# Side-chain edits in a minibinder against a Thermaceae nucleotidyltransferase

The target is a nucleotidyltransferase protein from Thermaceae, possibly a single domain of it, and the binder is a 63-residue minibinder. All structures and changes in binding described here are computed predictions, not experimental observations.

Target sequence: MEYPELAPVLEAILKTVPAQKVILFGSRARGEARPESDYDLLVVVPPEYKTMRVWKDLYLAVSKAKRGFSLDLLLATAEDLEKYRDAWATLYPKVLREGRVLYAP

Starting binder sequence: MKYKVKAYSFKGLIAEFEIDSLREISKALDELLDKHNISAVMFSVEDEKGNKPLFIIARLRKN

The two are predicted to dock like this:
């Protein structure tokens, strides 16, 4: 596993939602991170799981995972990634260009 | 471009505001964590056309 420190976080995500992908992006994916840098994760789920209820469950599960770092956790669908692939005012082009897939079934 | 932002804690909606750039989210998140003395905030972000390019964002501090 390329990012072993993320294992508890990934386990919590996978136990909570039927993730289609978990993508690392941002400075950690670019190799530009400092030791104190956040991790940025985007979780791709089926559209019926993009709800506040599922998000709350996901947040709670990840909050219990022991970690020595801060992270930003985002929830999206495969349709979001395609729809916004060229929307340069958003994060989606960066995720698609620099993202590292940490999980895909 | 302007974005409408709704911010939530586990108790519900704690702020609504507008930002001009998504880069402002990180500072806004830190300010809300401090203001409300909480460890996490969830966001929904909506652009002027009603698109939600950043549907839900949470920042989780280290533990």
């Amino acid at each position: 596993m390329e990012y072993p420190e993320l294992a508890p976080v990934l386990e919590a995500i996978l136990k909570t939602v039927p993730a289609q992908k978990v993508i690392l992006f941002g400075s950690r994916a670019r190799g530009e991170a400092r030791p104190e840098s956040d991790y940025d994760l985007l979780v791709v789920v089926p559209p019926e799981y993009k709800t506040m209820r599922v998000w709350k469950d996901l947040y709670l599960a990840v909050s219990k995972a022991k970690r020595g770092f801060s992270l930003d956790l985002l929830l999206a669908t495969a349709e979001d990634l395609e729809k916004y692939r060229d929307a340069w005012a958003t994060l989606y082009p960066k995720v698609l260009r620099e993202g590292r897939v940490l999980y895909a079934p | 471009m302007k974005y409408k932002v709704k911010a939530y804690s586990f108790k519900g909606l704690i702020a609504e505001f507008e930002i001009d750039s998504l880069r402002e989210i990180s500072k806004a998140l830190d300010e809300l964590l401090d203001k409300h003395n909480i460890s996490a905030v969830m966001f929904s972000v909506e652009d002027e056309k009603g698109n939600k390019p950043l549907f839900i964002i949470a920042r989780l501090r280290k533990n």

The site comprises a target strand (L71 to L75), a helical face bearing M52, W55, Y59, V62 and S63, the loop from A65 to S70, and a patch around A89 and Y92. In the starting model, the binder's fourth strand pairs with the target strand, its F10 rests on the helical face, and its C-terminal tail follows the loop. Each variant is made from, and compared with, the best design so far, called the incumbent.

## Variant 1: P53D

The takeaway for P53D is that predicted binding improves. In the binder's fourth strand, P53 offers only a backbone hydrogen bond to target Y92. Aspartate instead forms salt bridges with target K50 and K83, and both hydrogen-bonds to and rests against target Y84. These gains apparently outweigh the nearby negative charge of target D80. Binder F55 also settles against target Y84 and Y92. This variant becomes the incumbent.

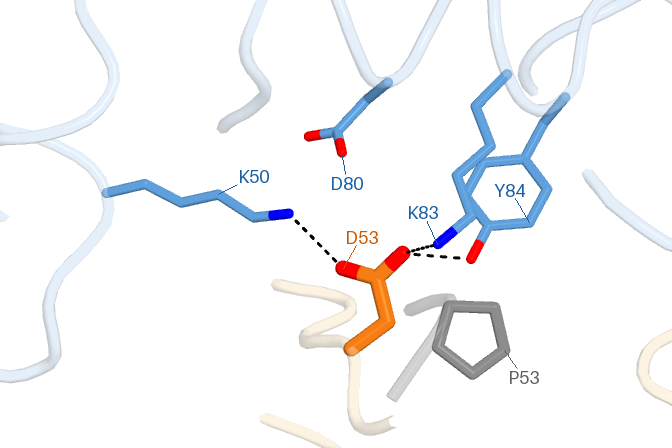
P53D near target K50, D80, K83 and Y84, with the old binder laid onto the new pose, the old side chain gray, the new one orange and target residues blue. Here and below, any dashes link polar atoms that lie close in one sampled model; only those that persist from model to model count as bonds in the text.

## Variant 2: I56D and A58E

The outcome of I56D with A58E is a large loss in predicted engagement. Binder I56 lies against target W55 and L75, and A58 against target Y59, while their backbones pair with the target strand. The variant cannot be placed reliably, so its contacts are unknown. Burying carboxylates on this nonpolar surface is probably costly, though either edit could be responsible. Both are discarded.

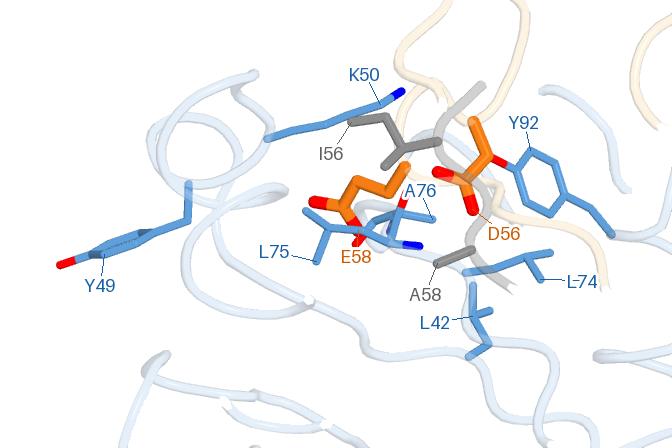
I56D and A58E laid onto the earlier design's pose, near target K50, L74, L75 and Y92.

## Variant 3: V41A and R59E

The predicted binding call for V41A with R59E is a loss. Binder R59, in the fourth strand, forms a salt bridge with target D72, and glutamate replaces that attraction with neighbouring like charges. Position 41, in the third strand, only grazes target W55 as either residue. Charge reversal is the likelier cause, although it is not tested alone. The incumbent stands.

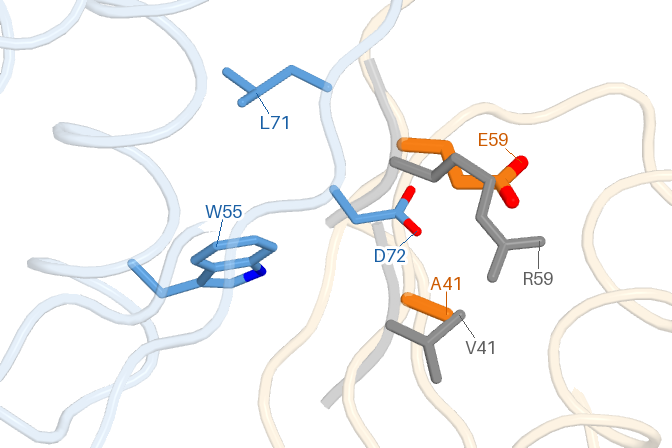
R59E and V41A with target W55, L71 and D72.

## Variant 4: L22Y and L54A

When L22Y and L54A are introduced into the incumbent, modelled binding weakens. In the binder's helix, Y22 adds target A89 to leucine's contact with T90. In the fourth strand, A54 loses the backbone hydrogen bond to target K50. Binder D53 also loses its salt bridge to target K83 and its hydrogen bond to Y84, so disruption of this polar cluster may outweigh the added packing. Neither edit is kept.

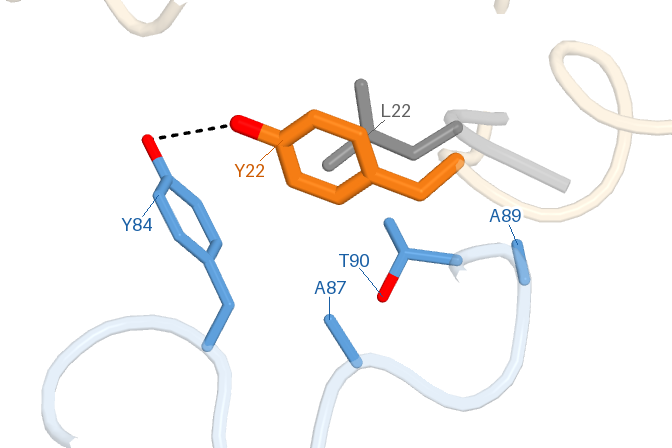
L22Y with target Y84, A87, A89 and T90.

## Variant 5: A40M and D53I

For A40M with D53I, the takeaway is that predicted binding deteriorates. Methionine at position 40, in the binder's third strand, reaches the same target residues as alanine, W55 and Y59. Isoleucine at 53 still touches target Y84 but can make neither the hydrogen bond nor the salt bridges, which plausibly explains the decline. The incumbent is retained.

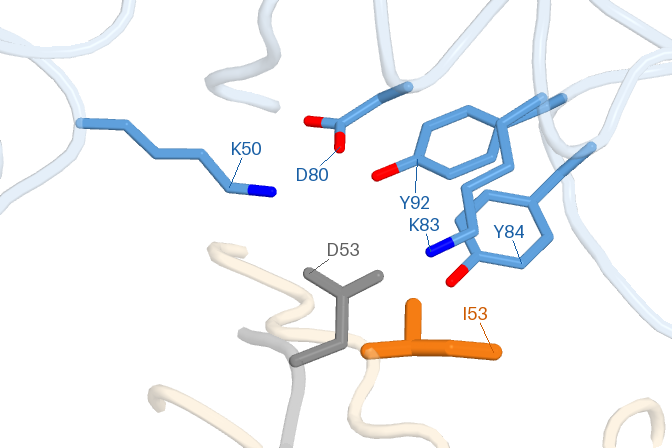
D53I with target K50, D80, K83, Y84 and Y92.

## Variant 6: L22I and R61Q

The outcome of L22I with R61Q is essentially no change in predicted engagement. Binder I22 meets target T90 as leucine does. In the tail, Q61 keeps the backbone hydrogen bond to target R67 and adds a hydrogen bond to target S70, without evident benefit. Position 61 therefore seems not to require a positive charge. The edits are not carried forward.

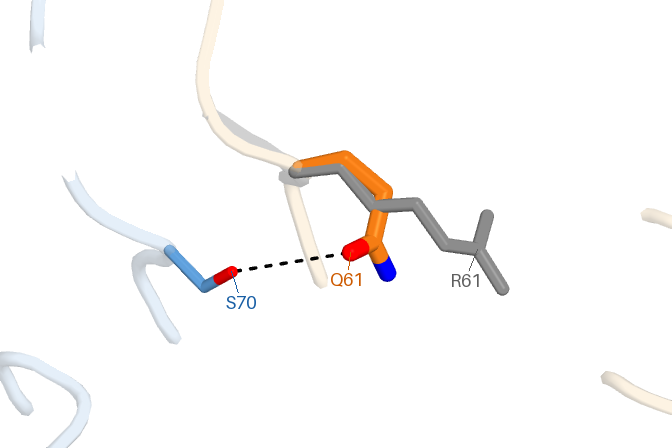
R61Q beside target S70.

## Variant 7: R23K and F55L

For R23K with F55L, the computed binding call is a loss. In the binder's helix, R23 touches and hydrogen-bonds to target A89, whereas lysine makes no lasting contact. Leucine at 55 trades phenylalanine's contacts with target Y84 and Y92 for one with L91, and binder D53 loses its bridge to target K83. An aromatic ring may suit these tyrosines better, but the edits cannot be separated. Both are dropped.

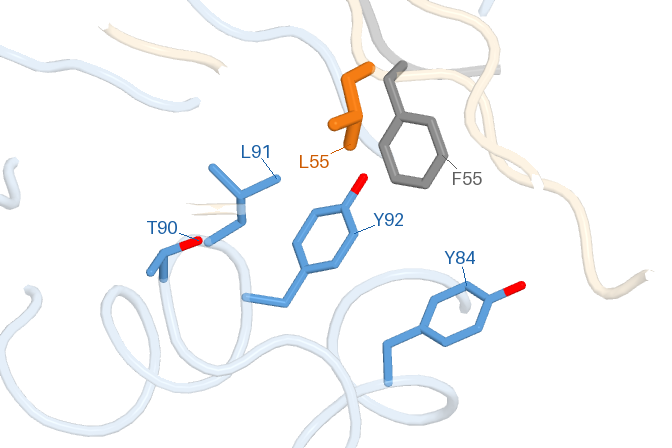
F55L with target Y84, T90, L91 and Y92.

## Variant 8: L22W and F55K

With L22W and F55K in the incumbent, predicted binding is weakened. Binder W22 spreads across target A89, T90 and L91 and gains a backbone hydrogen bond. K55 still lies against target Y84 and Y92, but a flexible, charged chain is probably a poor substitute for a ring. Binder Y8 also leaves target M52, and binder F10 leaves target W55 and K56. The incumbent remains.

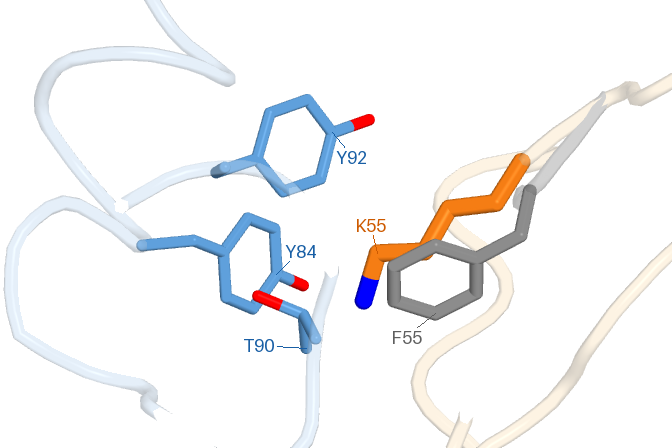
F55K with target Y84, T90 and Y92.

## Variant 9: R23Y and L60E

The takeaway for R23Y with L60E is that predicted binding deteriorates sharply. No trustworthy pose emerges. In the incumbent, binder R23 meets target A89, while L60 fills a largely nonpolar pocket formed by target Y59, V62, S63, R67, L71 and L73. A carboxylate in that pocket is the more obvious liability, though R23Y may contribute. Neither edit is retained.

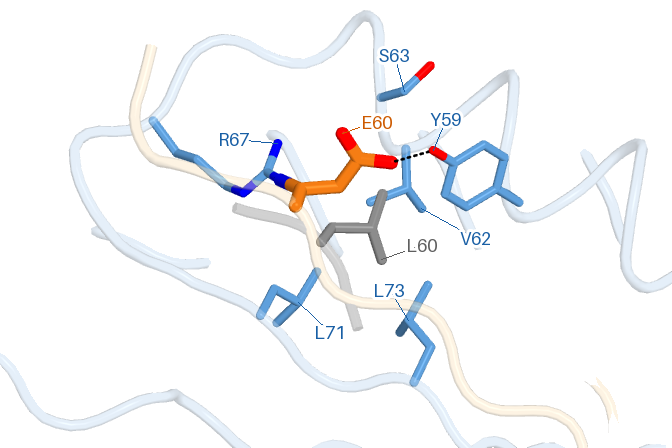
L60E with target Y59, V62, S63, R67, L71 and L73.

## Variant 10: I57Y and R61K

The outcome of I57Y with R61K is an improvement in modelled engagement. In the binder's fourth strand, tyrosine preserves isoleucine's contact with target L74 and extends to L91. K61 keeps the same backbone bond to target R67. Elsewhere, binder L22 gains contact with target Y84, and binder D53 loses its bridge to target K50. The ring's wider coverage is a plausible but unisolated cause. Both edits enter the incumbent.

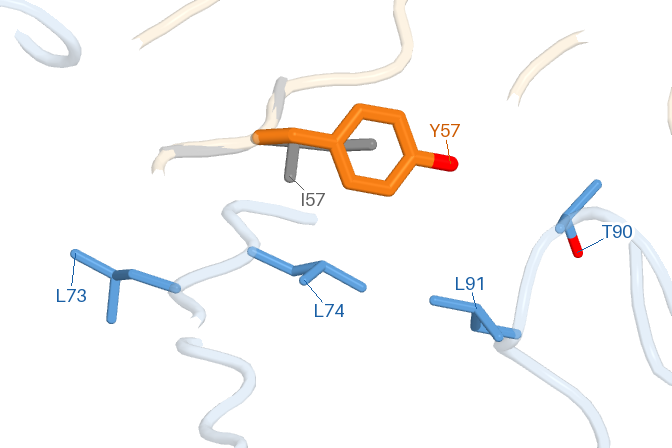
I57Y with target L73, L74, T90 and L91.

## Variant 11: N63Q

The binding call for N63Q is a predicted loss. The binder's terminal asparagine hydrogen-bonds to the backbone of target S63, A65 and R67. Of these side-chain bonds, glutamine keeps only that to S63, although the main-chain bond and packing with R67 persist. The extra methylene probably carries the amide out of register with the loop. N63 stays.

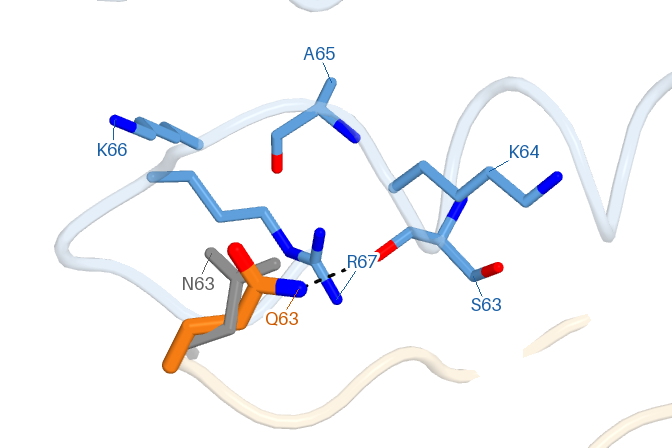
N63Q beside target S63, K64, A65, K66 and R67.

## Variant 12: F10Y and K61D

When F10Y and K61D are introduced, predicted binding is greatly weakened. Binder F10 normally sits in a loop against target W55, K56 and Y59, and K61 bonds to target R67 through its backbone. The variant's placement is too uncertain to read contacts from. A buried hydroxyl at 10 or a negative charge at 61 could each be at fault. The incumbent is unchanged.

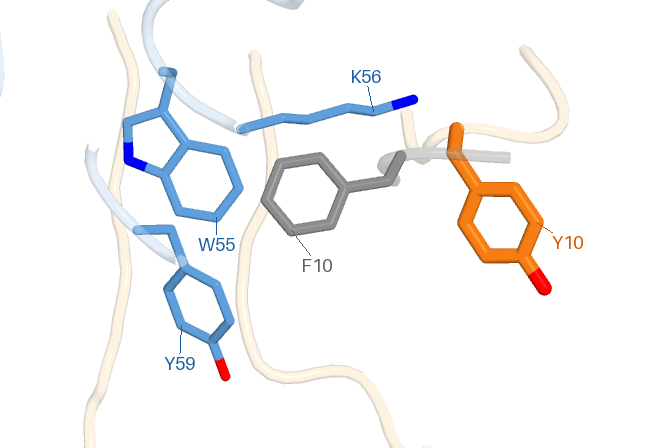
F10Y with target W55, K56 and Y59.

## Variant 13: L29Q and I56P

For L29Q with I56P, the takeaway is that predicted binding improves greatly. Position 29, in the binder's helix, has no persistent target contact before or after. Proline at 56 stays against target W55 and L75 but gives up contact with K50 and the backbone hydrogen bond to L75. The contacts do not explain the gain. Proline may preorganize the strand, or Q29 may act through the binder's fold. This variant becomes the incumbent.

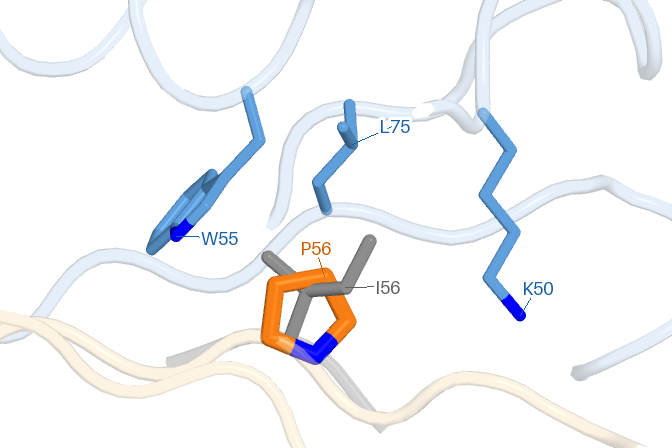
I56P with target K50, W55 and L75.

## Variant 14: A58V and R59K

The outcome of A58V with R59K is a large loss in computed engagement. Binder V58 keeps its backbone pairing with target L73 and its contact with Y59, but loses W55. Binder R59 bridges to both target D38 and D72, whereas lysine keeps only the bridge to D38. Crowding by the branched valine and lysine's shorter reach may both matter. The edits are discarded.

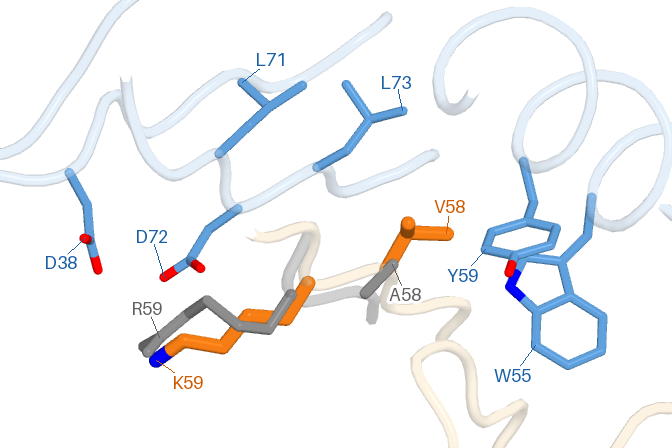
A58V and R59K with target D38, W55, Y59, L71, D72 and L73.

## Variant 15: F10R and L60F

The predicted binding call for F10R with L60F is a loss. Binder F10 covers target M52, W55, K56 and Y59, while arginine retains only the packing on Y59, alongside a backbone hydrogen bond involving K56. Binder F60 adds target R67 and L73 to its pocket contacts, but binder N63 loses its bond to target S63. Lost aromatic coverage is a reasonable explanation, and F60 may also displace the tail. The incumbent stands.

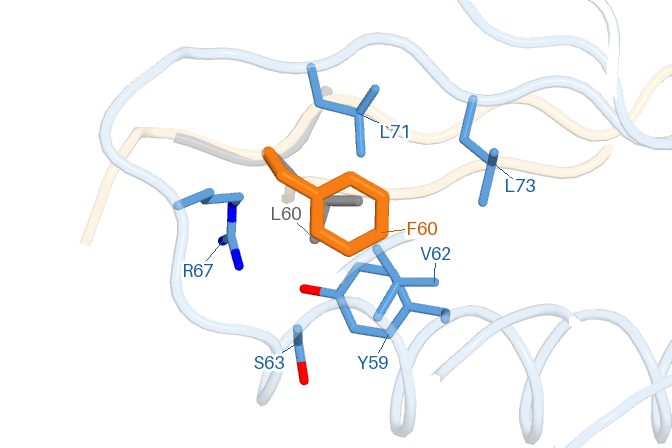
L60F with target Y59, V62, S63, R67, L71 and L73.

## Variant 16: L32Q and V41I

When L32Q and V41I are added to the incumbent, predicted binding is improved. Position 32, in the binder's helix, stays clear of the target, and I41 only brushes target W55, as valine does. Binder L60 regains contact with target R67, but the interface offers little explanation otherwise. An effect on the binder's own packing is possible. Both edits are carried forward.

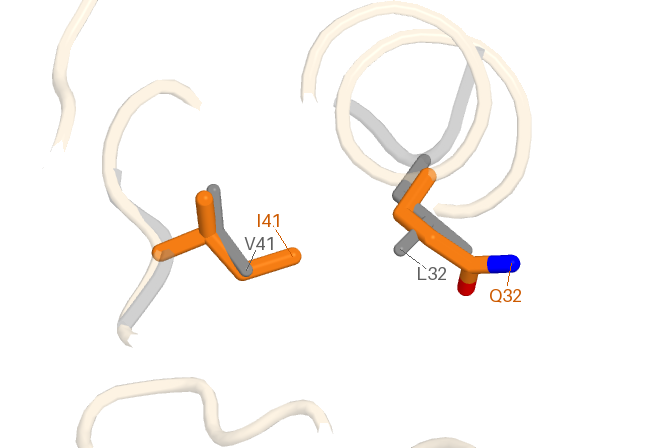
V41I and L32Q, with no target residue close enough to be drawn.

## Variant 17: D53F and A58V

The takeaway for D53F with A58V is that predicted binding deteriorates sharply. Binder F53 touches target Y84 but forfeits the hydrogen bond to it and the salt bridges to K50 and K83. Binder V58 again loses target W55, and binder L60 loses target L71. Both changes echo earlier unfavourable variants, though neither is isolated. The incumbent is retained.

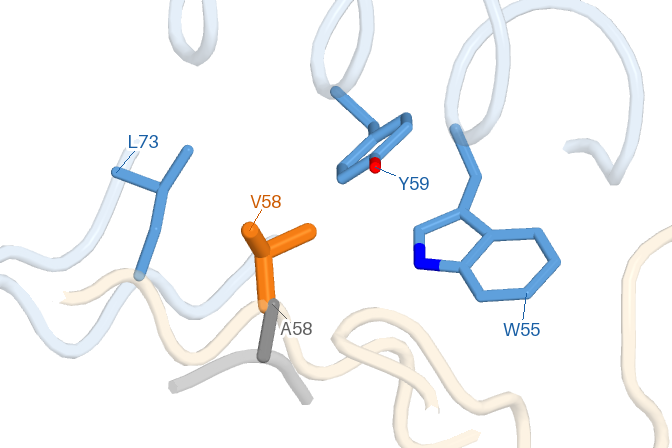
A58V with target W55, Y59 and L73.

## The final design and the target's preferences

The best design is variant 16, carrying L29Q, L32Q, V41I, P53D, I56P, I57Y and R61K. Its interface is modelled with confidence, and its predicted binding is far better than that of the start.

Final binder sequence: MKYKVKAYSFKGLIAEFEIDSLREISKAQDEQLDKHNISAIMFSVEDEKGNKDLFPYARLKKN

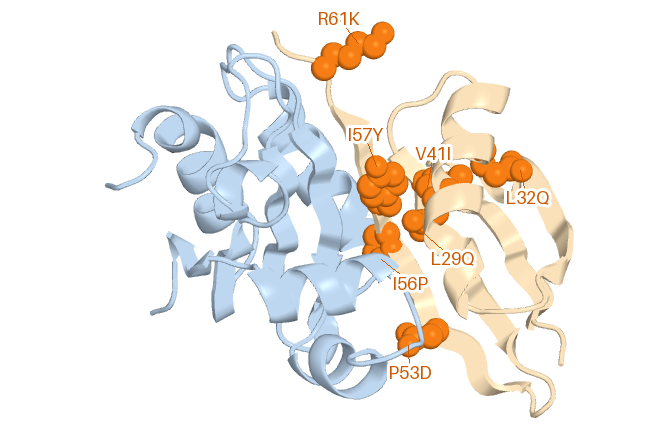
The final complex, with the target pale blue, the binder pale orange and side chains that differ from the start shown as orange spheres.

The predictions favor a binder strand that pairs with target L71 and L73, with a small alanine at 58 against target W55 and Y59 and a leucine at 60 in the adjacent pocket. They favor compact, nonpolar proline at 56, phenylalanine at 10 on the target's helical face, and aromatic rings at 55 and 57, beside target Y84 and Y92 and target L74, respectively. The preferred polar groups are aspartate at 53 for target K50, K83 and Y84, arginine at 59 near target D38 and D72, and asparagine at 63 for the target loop's backbone.

The predictions disfavor acidic residues at binder positions 56 and 58 to 61, valine at 58, nonpolar replacements at 53 and a longer amide at 63, and large aromatics at 22 bring no evident benefit. Only the preferences at 53 and 63 are supported by single edits. The rest are inferred from paired changes.